# Nanobody variants against a bacterial FeoA family protein

Target, a bacterial FeoA family protein: MPLSMLNIGDIRQVNKIHGKDETRRFLESLGFVAGSTVSIVSENGGNFIINVKGSRIALSKALASKIFVA

Starting nanobody, numbered sequentially rather than by an antibody scheme: QVQLQESGGGLVQAGGSLRLSCAASERISSFAVIGWFRQAPGREREFLAQILIRRDVTYYAESVKDRTTISRDNAKNTVYLEMNNLNADDTGIYFCAATDEIVVGLPEYYDYWGQGTQVTVSS

Backbone model:
């Protein structure tokens, strides 16, 4: 399930990242690796503030939709 | 008060290159992200590139990634943007921006902005 489809406050774990290798490696460098705990902190105008491994990261809906959670 | 100052703009011939500098009034390691944006007349501000200073990780807009490089020099408190193979569509005001939280290419989440430097590409 894409991260962008979670409800605010849902806590899940990263399963995999879709997309080109460069984009995948970049998202992994932010902490989005398999098994990492993630949640959505807020959503505004199609942009997400995401908590991953205790860090807050602002992403577009397009990027958040590439991150799949279990 | 955080101040960012861009330099290196001006007139460039098509096919040429630009190299811009963004000097910060504080150590650049005090920011989570420093990035470059541009704005052509009548258009919205466009993301070009960013660097996560403390993680030393770069990210580029797809439209420019093949010809653009962001880099930094911690000793000079400066971040650089290089762009090659310029064309008329690259004309605009180039801005450096920074923030204390990790943001990916979203200008509304950058807290500090420079005044901008004009780049004009002649044919």

Every binding outcome, like every structure, came from prediction rather than measurement.

1. I102A/L106Y/E108N, in CDR3, was predicted to be severely damaging relative to the starting nanobody, the initial reference. Binder I102 had rested against target I57 and shared a backbone hydrogen bond with target A58. Binder L106 had covered target N47, A58, L59 and S60, while E108 hydrogen-bonded to that same asparagine. The mutant could not be placed reliably; alanine may have left a gap, or tyrosine may have crowded the target strand.

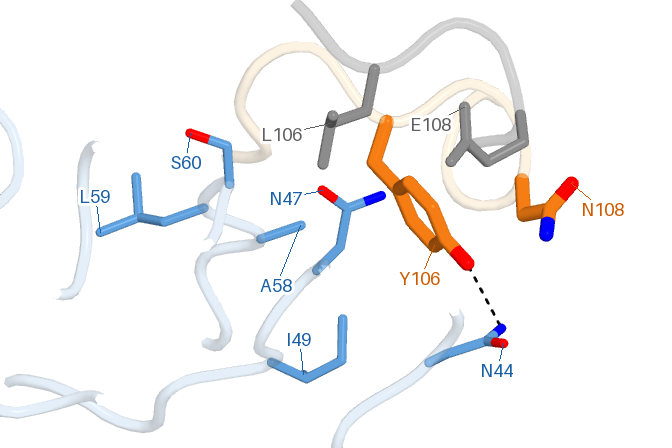
L106Y and E108N near target N47, A58, L59 and S60, with old side chains gray, new ones orange and target residues blue. In every panel, a dashed line is a polar contact in that particular model; a bond that most other predictions lack is treated as absent in the text.

2. Computed binding went down sharply with L52T/R55G/Y59P, in CDR2. Binder L52 had only grazed target L30, but R55 had hydrogen-bonded to the target backbone at S29 and L30, and Y59 had lain against target F26. No dependable complex emerged. Glycine and proline removed those side chains and may also have altered the shape of CDR2.

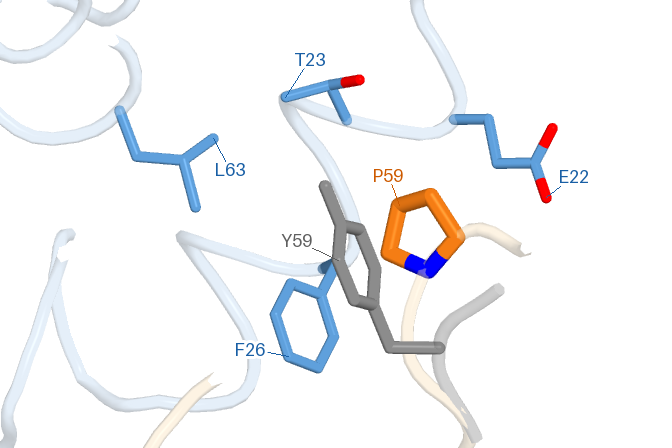
Y59P overlaid on the earlier design's pose, near target E22, T23, F26 and L63.

3. The CDR3 mutant E101G/P107E outperformed the reference in silico and replaced it. Neither position held a lasting target contact before or after, so contacts did not explain the gain. Adding glycine and removing proline may have let the loop settle more favorably.

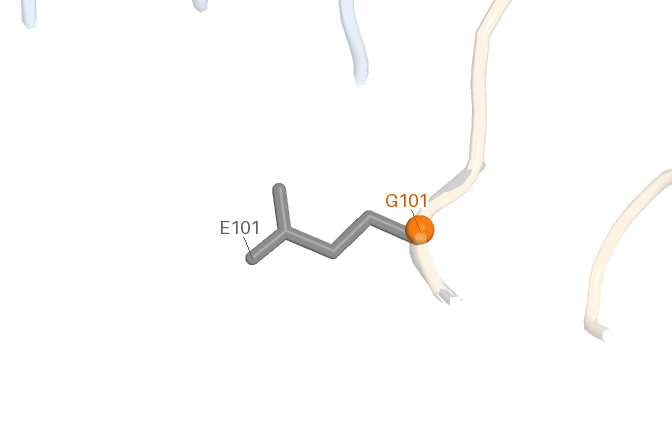
E101G, with no target residue close enough to be drawn.

4. G101E/E108G was predicted to diminish binding, and the reference was kept. Binder G108 lost the hydrogen bond that glutamate had made to target N47, while position 101 still had no steady partner. The missing bond was a plausible cause, but its effect could not be separated from the reversal of the earlier swap at 101.

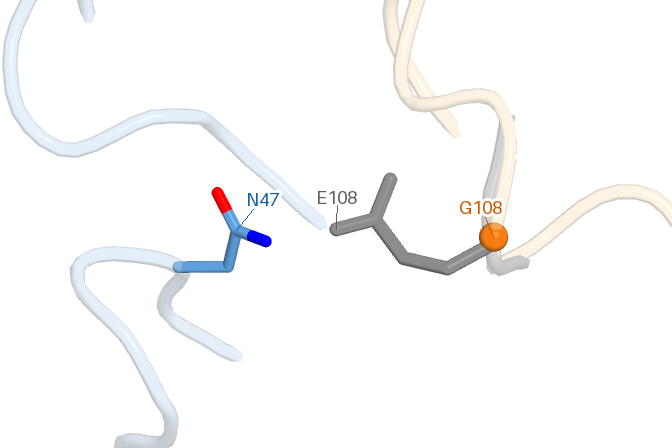
E108G beside target N47.

5. V57T/V103K was expected to reduce affinity greatly. Binder V57, in CDR2, had leaned on target F26, and V103, in CDR3, on target A58. The mutant had no trustworthy binding mode. Both swaps put polar groups against nonpolar partners, where a hydroxyl or a charged amine might shed water without gaining a compensating bond.

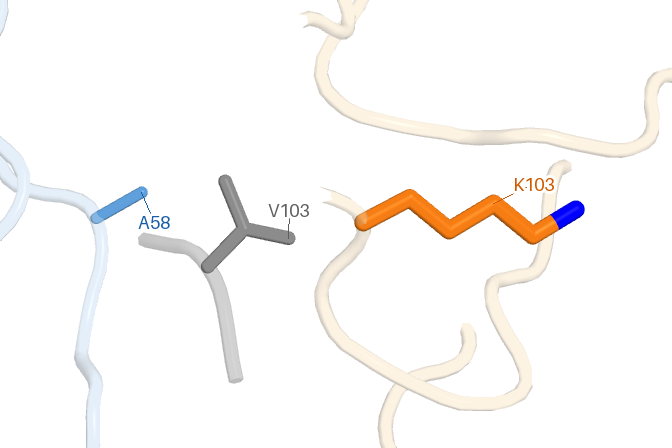
V103K overlaid on the earlier design's pose, beside target A58.

6. T58N/Y59R/Y109W underperformed by a wide margin in silico. Binder T58 had brushed target F26, Y59 had packed against it, and Y109 in CDR3 had spanned target N47, I49 and A58. The new contacts could not be established. Losing an aromatic partner for target F26, or fitting a larger ring against the strands, could have been responsible.

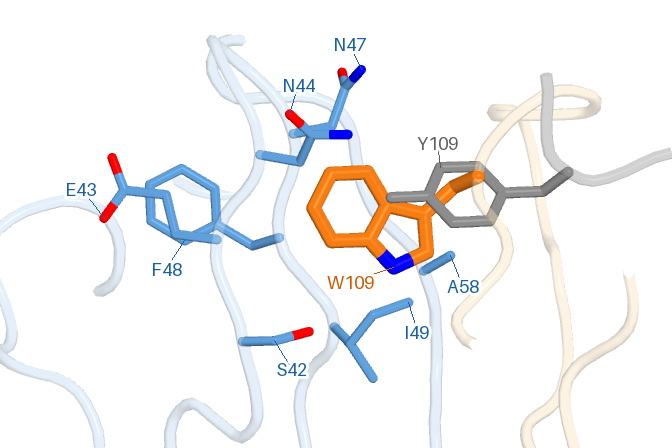
Y109W near target N44, N47, I49 and A58.

7. Computed binding went up with T99S/D100R/Y110F, which became the reference, with E101G/P107E retained. None of these CDR3 positions touched the target consistently in either form, leaving the gain unexplained by contacts. The charge reversal at 100 or the subtler changes at 99 and 110 may have acted indirectly, through loop conformation or overall electrostatics.

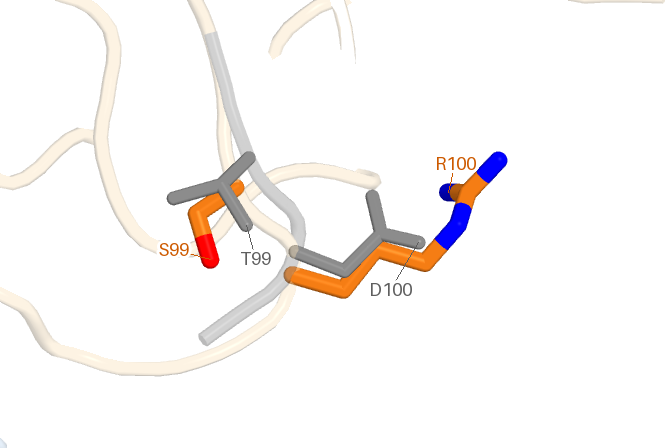
T99S and D100R, with no target residue near enough to be shown.

8. I102L/V103D/L106R was predicted to diminish binding drastically. In the reference, binder I102 met target I57, V103 met target A58, and L106 lay across target N47 and A58 through S60. The mutant found no convincing placement. Two new charges in this largely nonpolar patch probably suited it poorly, although the altered branching at 102 could also have mattered.

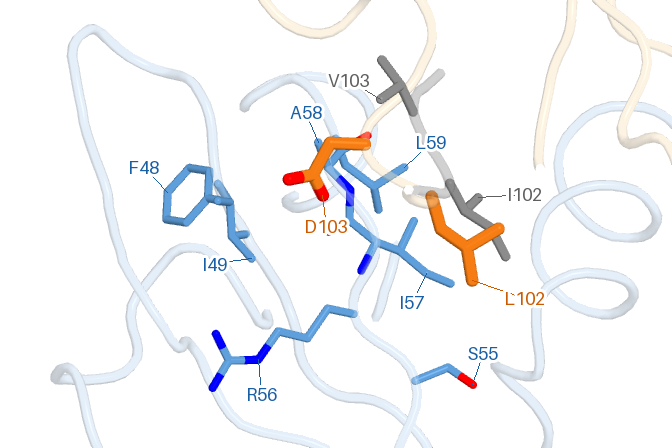
I102L and V103D overlaid on the earlier design's pose, near target R56, I57, A58 and L59.

9. I102V/Y109L fell far below the reference in computed binding. Binder I102 had contacted target I57 and paired with the backbone of target A58, while Y109 covered target I49 and A58. The mutant's position was uncertain. Both replacements were hydrophobic but smaller, suggesting that at least one site needed a particular volume or shape.

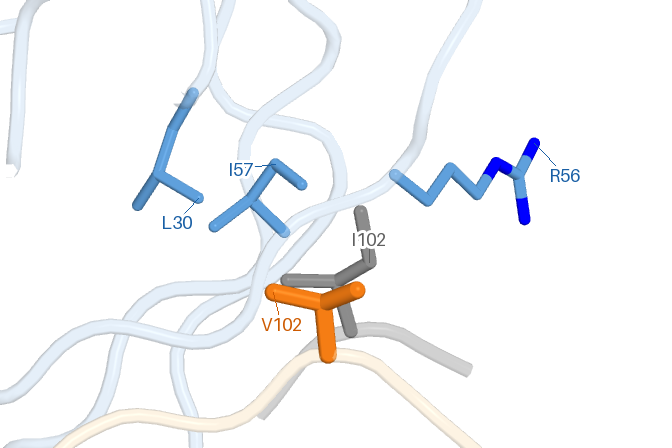
I102V near target L30, R56 and I57.

10. For Y59F/V104M, a large drop in affinity was expected. Binder Y59 and V104 had both touched target F26, with V104 also reaching target L59 and L63 and making a backbone hydrogen bond to target A58. No reliable arrangement was obtained. Methionine may have been too long for this hydrophobic cluster, though the lost tyrosine hydroxyl could not be dismissed.

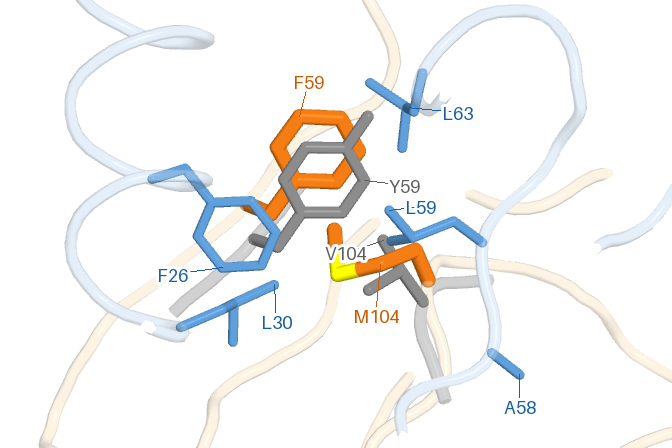
V104M and Y59F near target F26, A58, L59 and L63.

11. Y59F/Y109I was predicted to be highly damaging. The binder's two tyrosines had engaged separate surfaces, Y59 the helix at target F26 and Y109 the strands at target I49 and A58. Their replacements could not be located with confidence. Branched isoleucine may have substituted poorly for a flat ring, but the share due to Y59F remained unknown.

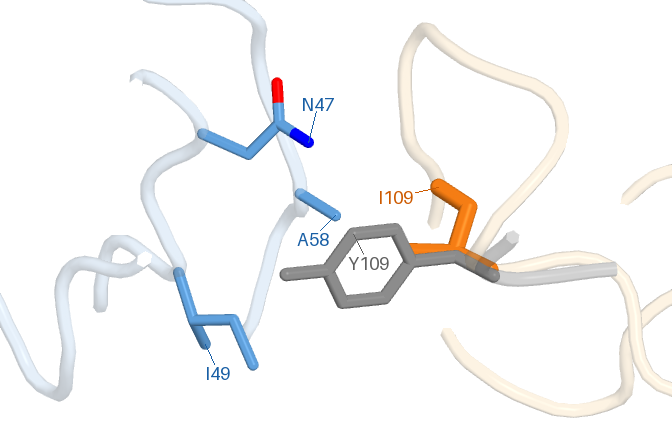
Y109I overlaid on the earlier design's pose, near target N47, I49 and A58.

12. With I102L/V103F, computed binding went down steeply. These adjacent binder residues had run alongside target I57 and A58, and the mutant yielded no credible complex. Isoleucine and valine branch close to the backbone and favor extended strands, so replacing them may have weakened backbone pairing. The phenyl ring may also have been too bulky.

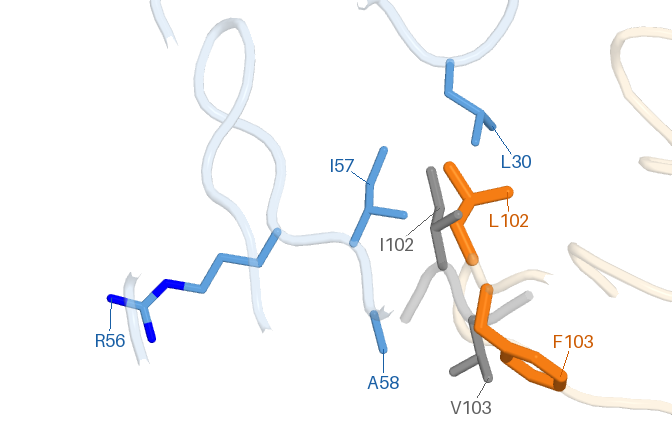
I102L and V103F near target L30, R56, I57 and A58.

13. The CDR2 mutant L52Y/R55T/V57I badly underperformed in silico. Binder L52 had skimmed target F26 and L30, and V57 had sat against target F26 and S29. Binder R55 had rested on target L30 while bonding to the backbone there and at S29. The new geometry was unresolved. Threonine was probably too short to keep those bonds, and the two larger residues may have crowded the helix.

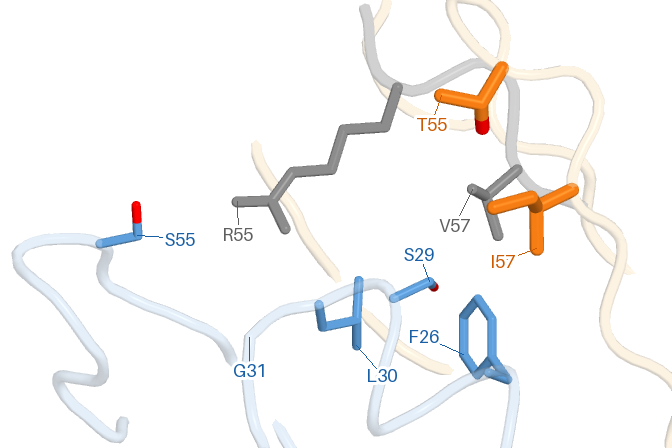
R55T and V57I near target F26, S29, L30 and G31.

14. L52Y/V57L was expected to reduce affinity markedly. The original binder residues had faced the target helix at F26, S29 and L30, and the mutant could not be positioned dependably. Keeping R55 was therefore not enough, and the result was consistent with limited room at binder position 52, 57 or both.

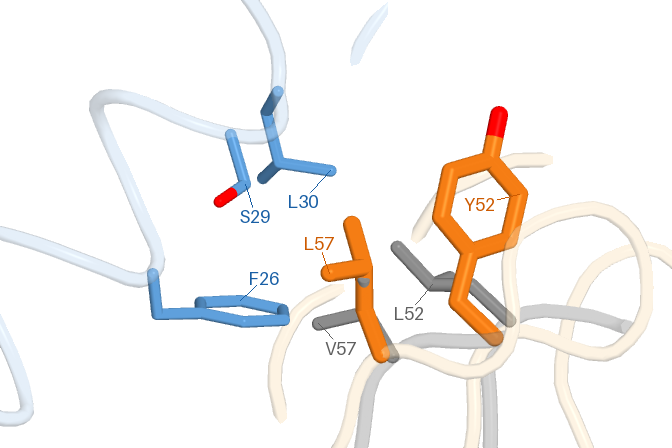
V57L and L52Y near target F26, S29 and L30.

15. R55L/E108S/Y109Q brought a large fall in computed binding. Binder R55 had hydrogen-bonded to the target backbone at S29 and L30, E108 had bonded to target N47, and Y109 had covered target I49 and A58. No clear binding mode remained. Leucine's side chain could not donate hydrogen bonds, serine had less reach and glutamine lacked a ring, so any of the three might have contributed.

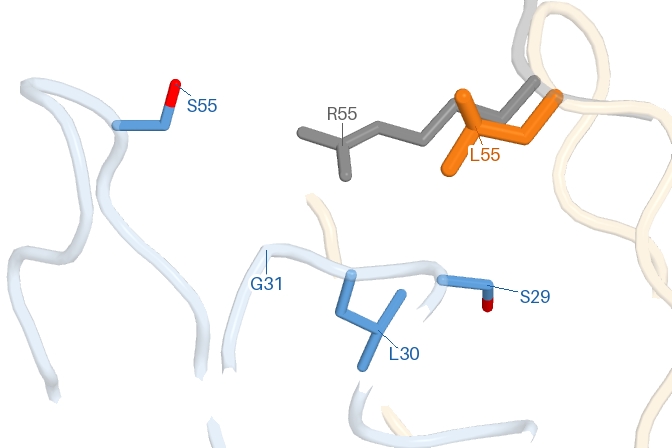
R55L near target S29, L30, G31 and S55.

16. Y59F/I102M/V104N was predicted to be very damaging. Binder I102 and V104 had both paired with the backbone of target A58, their side chains meeting target I57 and the F26, L59 and L63 cluster, respectively. Binder Y59 had also touched target F26. The mutant's contacts were indeterminate. Polar asparagine in that cluster was a plausible liability, though not an isolated one.

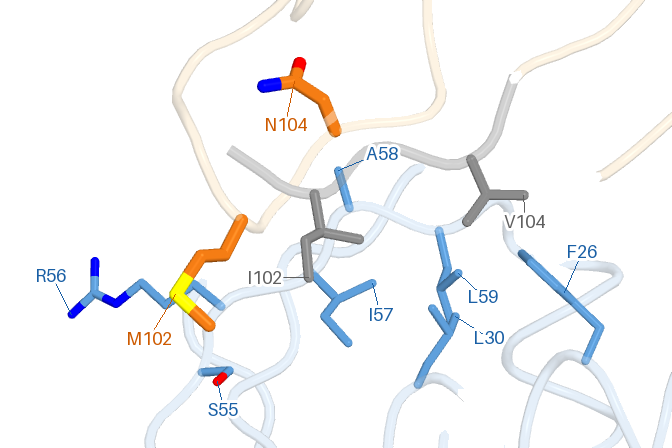
V104N and I102M overlaid on the earlier design's pose, near target F26, I57, A58 and L59.

17. V103T/Y109F strongly underperformed the reference in silico. Binder T103 exchanged valine's packing against target A58 for a hydrogen bond to its backbone. Binder F109 kept the contacts with target I49 and A58 and also touched target N47. These contacts did not readily explain the loss; the cost of burying threonine's hydroxyl, or the removal of tyrosine's, may have played a part.

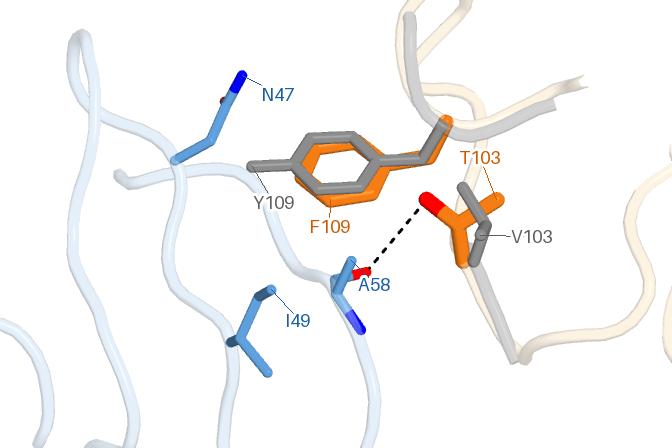
Y109F and V103T near target N47, I49 and A58.

The best design was mutant 7, carrying T99S/D100R/E101G/P107E/Y110F: QVQLQESGGGLVQAGGSLRLSCAASERISSFAVIGWFRQAPGREREFLAQILIRRDVTYYAESVKDRTTISRDNAKNTVYLEMNNLNADDTGIYFCAASRGIVVGLEEYFDYWGQGTQVTVSS

It far outperformed the starting nanobody in silico, and its interface was predicted with moderate confidence.

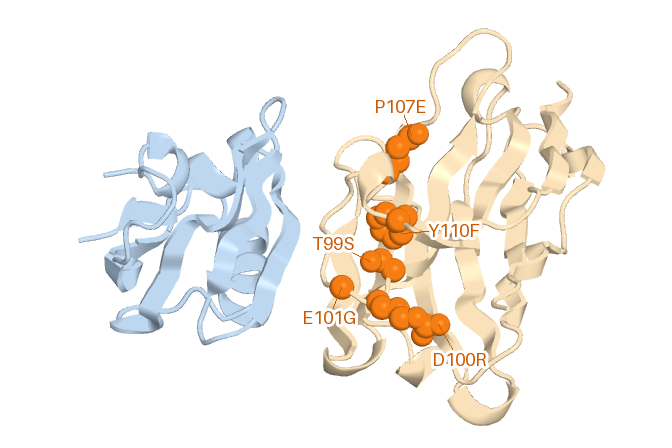
The final complex, with the target pale blue, the binder pale orange and side chains that differ from the start as orange spheres.

The predictions favored a CDR3 that paired with the backbone of target A58 through I102 and V104, with branched aliphatic side chains at 102, 103, 104 and 106, glutamate at 108 for target N47, and tyrosine at 109 over target I49 and A58. Against the target helix, they favored a long hydrogen-bond donor at binder 55, compact valine at 57 and tyrosine at 59. Binder framework residues E62 and K65 formed salt bridges with target K20 and E22, respectively, but were never varied.

Combinations that added charge or polarity to the nonpolar contacts, or changed their size or branching, were disfavored, even when the swaps looked conservative. Because swaps always came in groups, these preferences remained inferences for any single position. The predicted gains came from keeping the contact residues and changing the CDR3 positions around them.